Reading a nanobody interface, one step at a time

A phenylalanine on one of the target's helices marks this binding site, with a lysine, a glutamate and a short loop nearby. The target is a Paenibacillus maleylpyruvate isomerase N-terminal domain-containing protein, possibly just one domain of it, and the binder is a nanobody. All structures and effects described here are model predictions, untested by experiment.

Target sequence: MATIAKTSEDLEGWIAFLAALSPYSDELTCEPIAGKWSIQDVVSHIMGWDKNFTKALIQIIDKGQVMLKEHPDVQTFNDSSVAFGRTMKPHDLLNEAIAQRKQMIAKL

Starting nanobody: EVQLQASGGGFVQPGGSLRLSCAASGYTSSIYAMGWFRQAPGKEREFVSAINGFVTSITYYADSVKGRFTISRDNSKNTVYLQMNSLRAEDTATYYCAPPIYNSRTGTFEPYDYWGQGTQVTVSS

Predicted starting complex, target first:
């Protein structure tokens, strides 16, 4: 139980970090910080994986097993997550990423 | 291989209403982001409205349509709708749906690659 509480606390640290970025949202699309990715793209990448894990958790709860997902490769999945994040204004992306992380934590 | 089909246009008098539909096919997942754009003859394409988000619904509207147009989606049908009320002559255009891309340098949305066929909306003066 202490290990689960510590893990949840660590996962919630991401929410606090995203909230701290909110005053700087207009600057998240500036210079790349990881190859071709801006800070916004990194947030979108992590949000995509949070969504994927949330789907797996729901499958375990509902069906007792994780069903295979058809993904061509990790790079294609990451590229799709980044592309989706770019459909939003940066401030809205931060809020969406926070909501997605909360949804994932609620399923633990 | 994704196909986008806009439909629901027509002729209407000023103050009238129309509802446009954008159906997506060839896609195996729910629509998470879709935008409406329009182009009148001899004018630049312009952003109208977009719907985004998969945890929450996030909607965007051009200032010229706020309060008159409402964007929505039905994920069970992979379809996005644009309810257009209080139509004006300046709303006359061909309407297209395409995934939106936010351009932070210009502060506007632009269509990504796919357009599909448009649907004509004509508001008689």
């Amino acid at each position: 139980m202490a290990t689960i509480a510590k893990t949840s606390e660590d996962l919630e640290g991401w929410i606090a970090f995203l909230a701290a970025l909110s005053p700087y949202s207009d600057e998240l699309t500036c210079e790349p910080i990881a190859g071709k990715w801006s800070i916004q793209d990194v947030v979108s990448h992590i949000m995509g994986w949070d969504k994927n894990f949330t789907k797996a958790l729901i499958q375990i709860i509902d069906k007792g097993q994780v069903m295979l997902k058809e993904h061509p490769d990790v790079q294609t999945f990451n590229d799709s997550s980044v592309a989706f994040g770019r459909t939003m204004k940066p401030h809205d992306l931060l809020n969406e990423a926070i909501a997605q992380r909360k949804q994932m934590i609620a399923k633990l | 291989e994704v196909q986008l089909q806009a439909s629901g246009g027509g002729f209407v008098q000023p103050g009238g209403s129309l509802r446009l539909s954008c159906a997506a096919s060839g896609y195996t997942s729910s629509i998470y982001a879709m935008g409406w754009f329009r182009q009148a003859p001899g004018k630049e394409r312009e952003f109208v409205s977009a719907i985004n988000g998969f945890v929450t619904s996030i909607t965007y509207y051009a200032d010229s349509v706020k309060g008159r147009f409402t964007i929505s989606r039905d994920n069970s049908k992979n379809t996005v709708y644009l309810q257009m009320n209080s139509l004006r002559a300046e709303d006359t255009a061909t309407y297209y749906c395409a995934p939106p891309i936010y351009n932070s340098r210009t502060g506007t949305f632009e269509p990504y690659d796919y357009w599909g066929q448009g649907t004509q909306v004509t508001v008689s003066s």

Numbering runs sequentially along each chain, without an antibody scheme. Replacements are always in the binder, and each step is compared with the parent sequence, the best design so far.

We begin with F54W and I101E. F54 in CDR2 packs on target M47, K51, F84 and Q100, while I101 in CDR3 only grazes target R86 and T87. Is it true that this pair changes binding very little? No, predicted binding improves, and both replacements are kept. W54 stops packing on Q100 but reaches target G48, and E101 stays peripheral. The larger ring plausibly covers the helical surface better, though it is not tested alone.

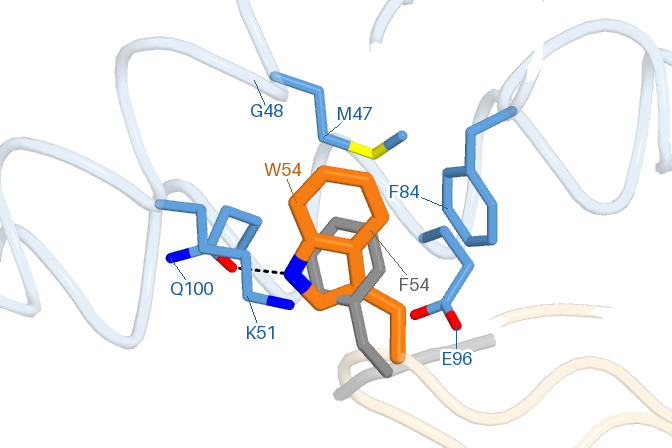
F54W near target M47, G48, K51 and F84, with the old side chain gray, the new one orange and target residues blue. The close-ups each come from a single predicted structure, whose polar contacts are dashed; the discussion ignores those that don't recur across predictions.

Next come Y32E and N52V. Y32 in CDR1 packs on target K51 and F84 and hydrogen-bonds to K51; N52 in CDR2 packs on target F84 and M88 and hydrogen-bonds to T87. Is the pair harmful or helpful? Helpful, the model predicts, and both join the parent sequence. E32 forms a salt bridge with K51 and still touches F84, while V52 rests on T87 and M88. Charge pairing, nonpolar packing or both could explain the gain.

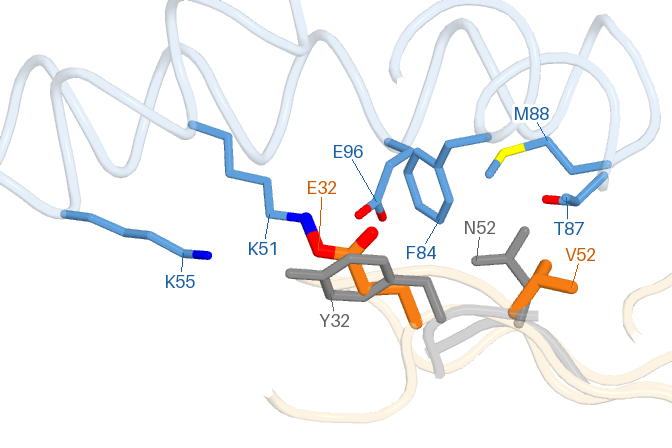
N52V and Y32E beside target K51, F84, T87 and M88.

G53T and T56N both alter CDR2. G53 brushes target F84, M88 and E96, and T56 hydrogen-bonds to E96 through backbone and side chain. Which way does affinity move? Upward in the prediction, so both are carried forward. T53 only skims F84, while N56 keeps both bonds and also packs on E96. Binder V52 now touches F84, and W54 trades a backbone bond to E96 for packing there and a hydrogen bond to target Q100. The loop as a whole may be settling more snugly.

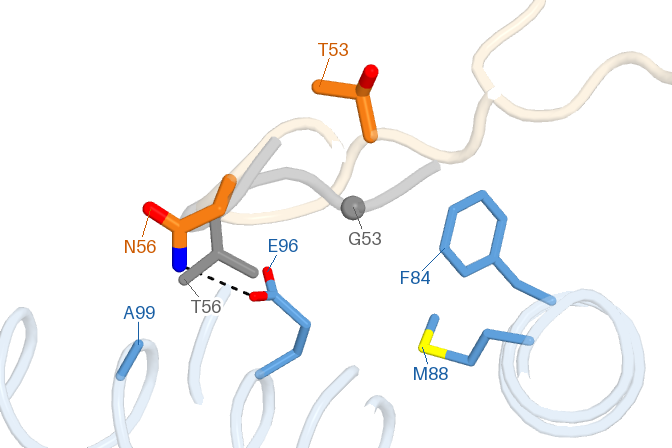
T56N and G53T near target F84, M88 and E96.

In CDR3, S104 hydrogen-bonds to target T29, and R105 has no lasting contact. Is binding preserved with S104R and R105K? Yes, predicted binding is essentially preserved, and the parent sequence stays. R104 bonds to the backbone of target D26 and L28 and packs on L28 and P90, K105 remains unengaged, and binder A33 gains contact with target F84. The new contacts may merely replace the lost one.

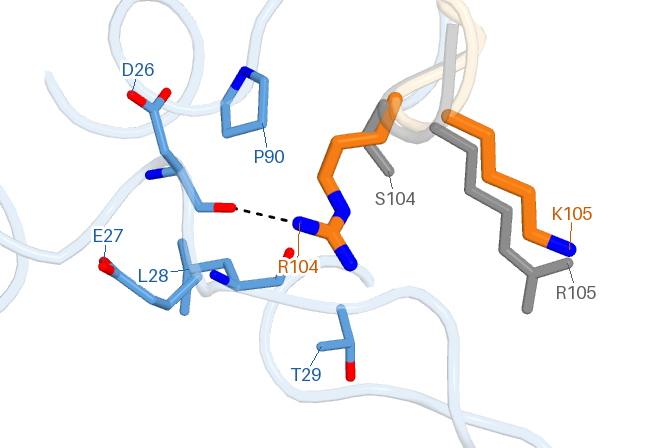
S104R and R105K near target D26, L28, T29 and P90.

Now E32A accompanies S104R, altering the side chains that form the salt bridge to target K51 and the hydrogen bond to target T29. Does this favor or disfavor binding? It does neither in the model, and the parent stands. A32 still touches target F84, as A33 now does, and R104 packs on T29. The salt bridge therefore looks dispensable, at least in this combination.

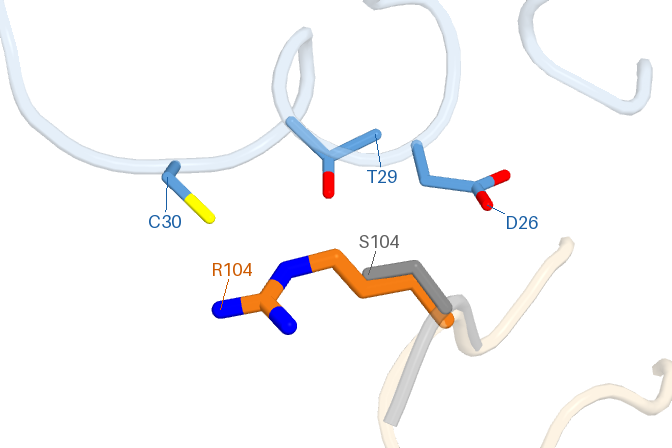
S104R beside target D26, T29 and C30.

Consider A33V with Y102L. A33 in CDR1 rests on target T87; Y102 in CDR3 lies across target M88, K89 and P90 and forms a backbone-to-backbone hydrogen bond with R86. Is it true that binding hardly changes? No, predicted binding deteriorates sharply, and the pair is discarded. The model cannot place this variant reliably. Valine may crowd T87, or leucine may cover the loop less well than a flat ring.

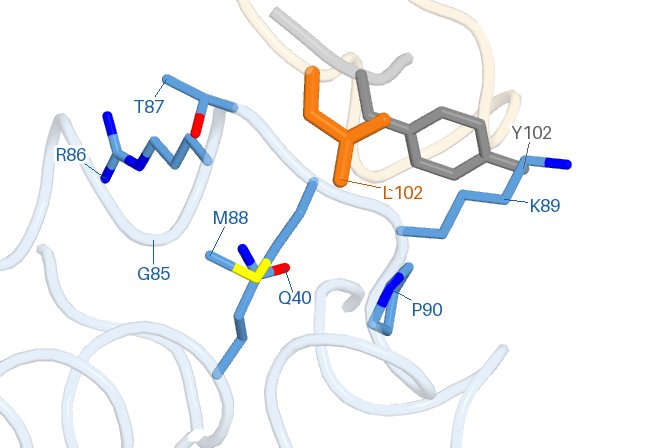
Y102L laid onto the parent's pose, near target R86, M88, K89 and P90.

Another step pairs I58D with Y102L. I58 in CDR2 packs on target D92 and E96, and Y102 again starts on the M88 to P90 loop. Is this harmful or helpful? Very harmful by prediction, with no dependable bound arrangement, so the parent remains. Aspartate beside two acidic residues could be repelled. Y102L is common to both setbacks, which makes it suspect without proving it responsible.

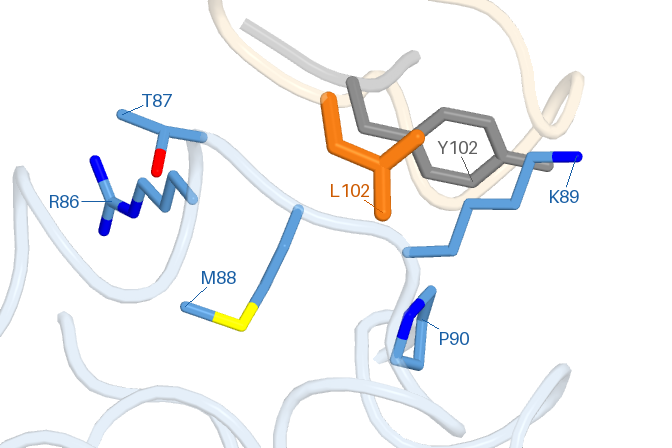
Y102L overlaid on the parent's pose, beside target R86 through P90.

Earlier in CDR3, P100 grazes target R86 and T87, and E101 grazes R86. Where does affinity go with P100L and E101V? Its predicted value stays put, and so does the parent sequence. L100 hardly reaches T87, while V101 packs on R86. Both positions seem too peripheral for nonpolar side chains to add much.

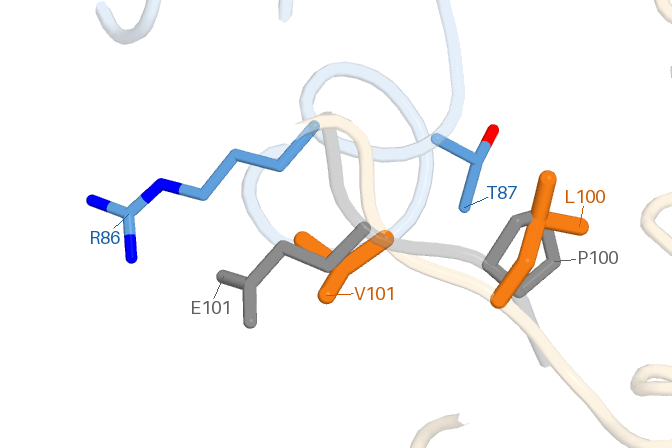
E101V and P100L next to target R86 and T87.

E32Q and W54K change the salt bridge partner of target K51 and the ring that spans target M47, G48, K51, F84 and E96. Is binding preserved? No, it is predicted to fall steeply, and the variant, which has no trustworthy pose, is dropped. Since alanine is tolerated at binder position 32, W54K is the likelier cause: it removes a broad ring and brings positive charge near K51.

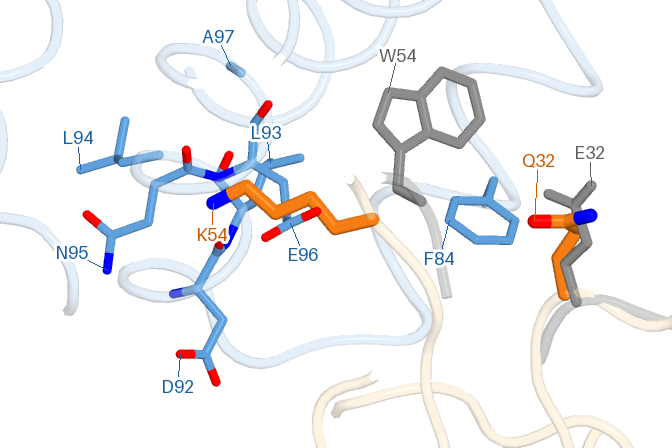
W54K and E32Q laid onto the parent's pose, with target F84, D92 and E96.

Binder P100 makes only glancing contact with the target, while F109, also in CDR3, packs on target K89. Do P100R and F109W favor or disfavor binding? They disfavor it in the prediction, and neither is kept. R100 hydrogen-bonds to the backbone of target T87, and W109 packs on T87 instead of K89. Losing the K89 contact, or proline's restraint on the loop, may outweigh the new bond.

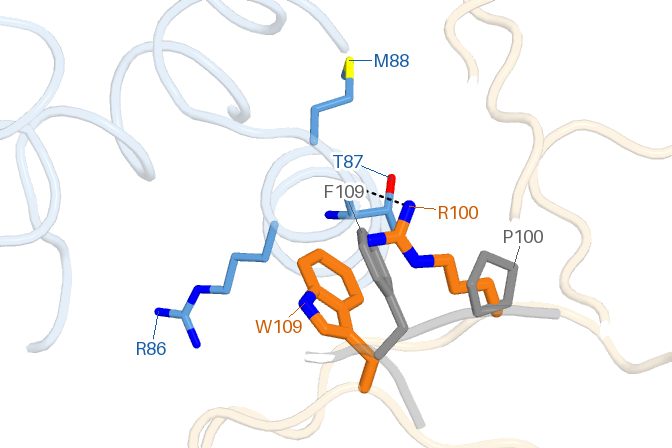
F109W and P100R near target R86, T87 and M88, with the parent laid onto the new pose.

Take N56Y with F109D, where N56 bonds to target E96 and F109 leans on target K89. Is it true that little changes? No, modelled binding is far weaker, no reliable pose emerges, and the parent is retained. Tyrosine may be too bulky beside E96. Aspartate could attract a lysine, but it cannot supply a ring's packing along the lysine's carbon chain.

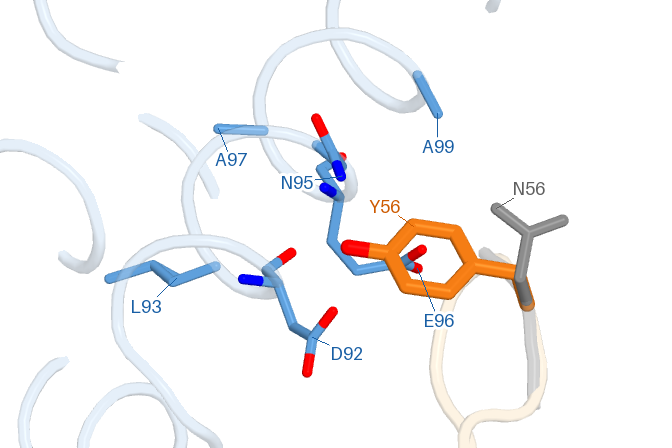
N56Y overlaid on the parent's pose, near target D92, E96 and A99.

I58L and F109G alter the residues that pack on target D92 and E96 and on target K89, respectively. Are they harmful or helpful? Strongly harmful, according to the model, which finds no convincing complex; both are rejected. Glycine removes a whole side chain and loosens the backbone, so it seems the likelier cause, although leucine's different branching could matter too.

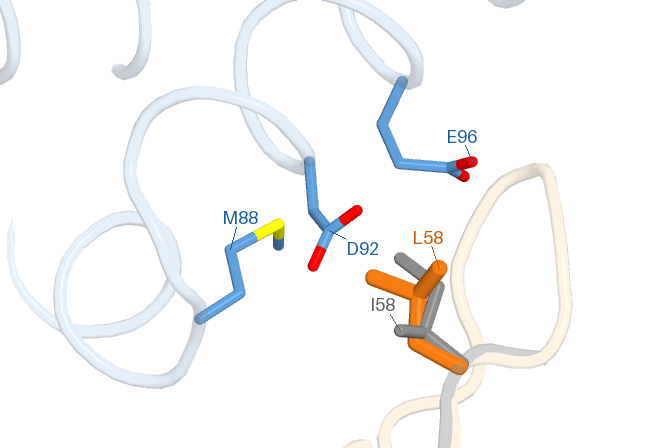
I58L placed on the parent's pose, beside target M88, D92 and E96.

With E101I and Y102F, we revisit the light contact with target R86 and the ring on target M88, K89 and P90. Which direction does affinity take? Neither, in the prediction, and the parent holds. I101 barely reaches R86, and F102 keeps all of the tyrosine's contacts, including the backbone bond. The hydroxyl appears unnecessary, and the tolerated return to isoleucine hints that W54 drove the first step's gain.

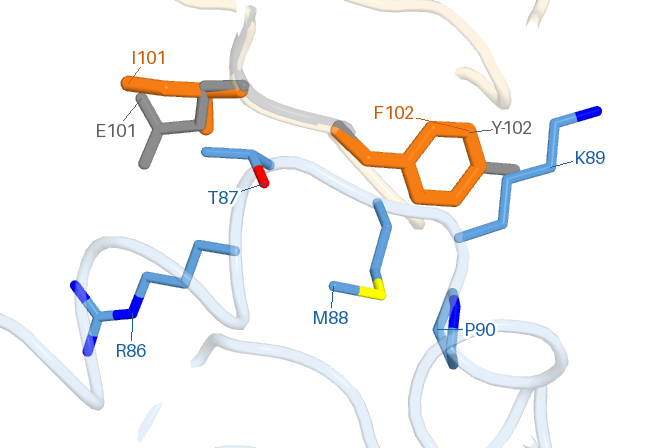
Y102F and E101I along target R86 through P90.

N56S and F109W again change the partners of target E96 and K89. Is binding preserved? Yes, essentially, in the model, and the parent sequence is unchanged. S56 keeps both hydrogen bonds to E96. W109 packs on K89 and bonds to the backbone of target T87, while binder A33 and P100 gain packing on target F84 and T87, respectively. Tryptophan can apparently serve here, which points toward P100R, or the pairing, in the earlier loss.

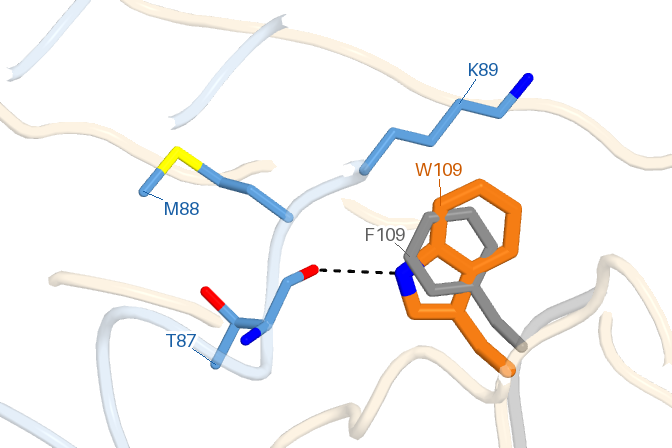
F109W beside target T87, M88 and K89.

Back in CDR2, T53 skims target F84, and W54 spreads over the helices and bonds to target Q100. Do T53F and W54Q favor or disfavor binding? They disfavor predicted binding and are set aside. F53 still hardly touches F84, and Q54 retains only its F84 contact. Binder I58 gains target M88, but V55 loses its backbone bond to target E96 and its packing on A99 and Q100. Losing the ring may unseat its neighbor too.

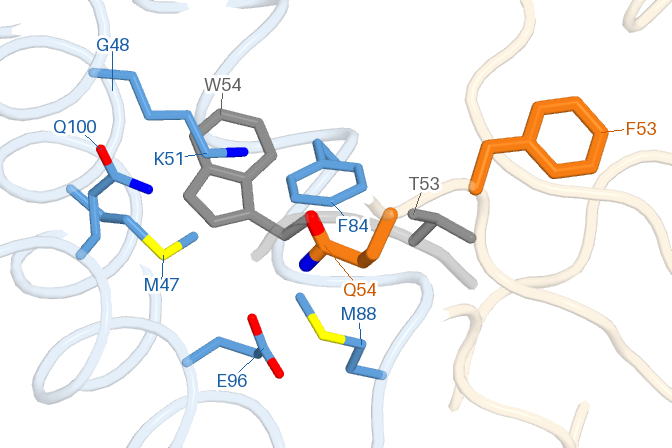
W54Q and T53F near target M47, K51, F84, E96 and Q100.

T53S and W54Y start from that same light touch on target F84 and broad helical contact. Is it true that binding changes very little? True, as predicted, so the parent stays. S53 remains marginal, while Y54 packs on target M47, K51, F84, E96 and Q100 and hydrogen-bonds to the M47 backbone. Another large aromatic seems able to do tryptophan's job.

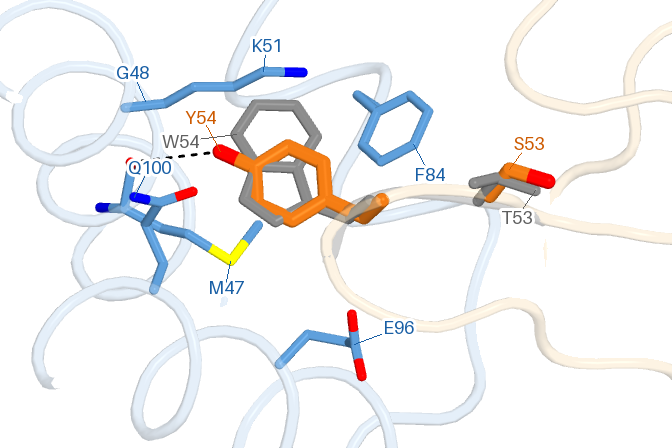
W54Y and T53S among target M47, K51, F84, E96 and Q100.

The best design overall carries Y32E, N52V, G53T, F54W, T56N and I101E. Its predicted binding is far better than that of the starting nanobody, with moderate confidence in the modelled interface.

Final nanobody: EVQLQASGGGFVQPGGSLRLSCAASGYTSSIEAMGWFRQAPGKEREFVSAIVTWVNSITYYADSVKGRFTISRDNSKNTVYLQMNSLRAEDTATYYCAPPEYNSRTGTFEPYDYWGQGTQVTVSS

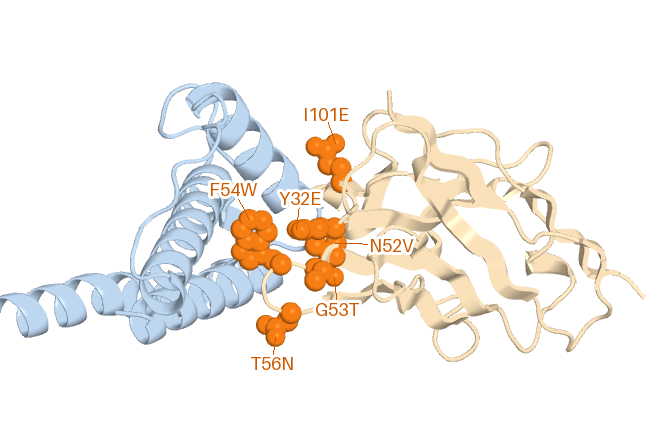
The final complex, with the target pale blue, the binder pale orange and side chains that differ from the start as orange spheres.

What does this target want? The predictions favor aromatic rings at three binder positions: tryptophan or tyrosine at 54, against target M47, K51 and F84; tyrosine or phenylalanine at 102, across target M88 to P90; and phenylalanine, or possibly tryptophan, at 109, on target K89. They also favor a small polar residue at 56 which, with the V55 backbone, hydrogen-bonds to target E96. Binder V52, I58 and the never-varied framework residue Y60 complete the packing around target M88 and D92, while positions 32, 101 and 104 look permissive.

The predictions argue against replacing any of the three rings with a nonaromatic side chain. They also suggest caution with extra bulk at binder positions 33 and 56, aspartate or leucine at 58, and arginine at 100, although each was tried only alongside another replacement.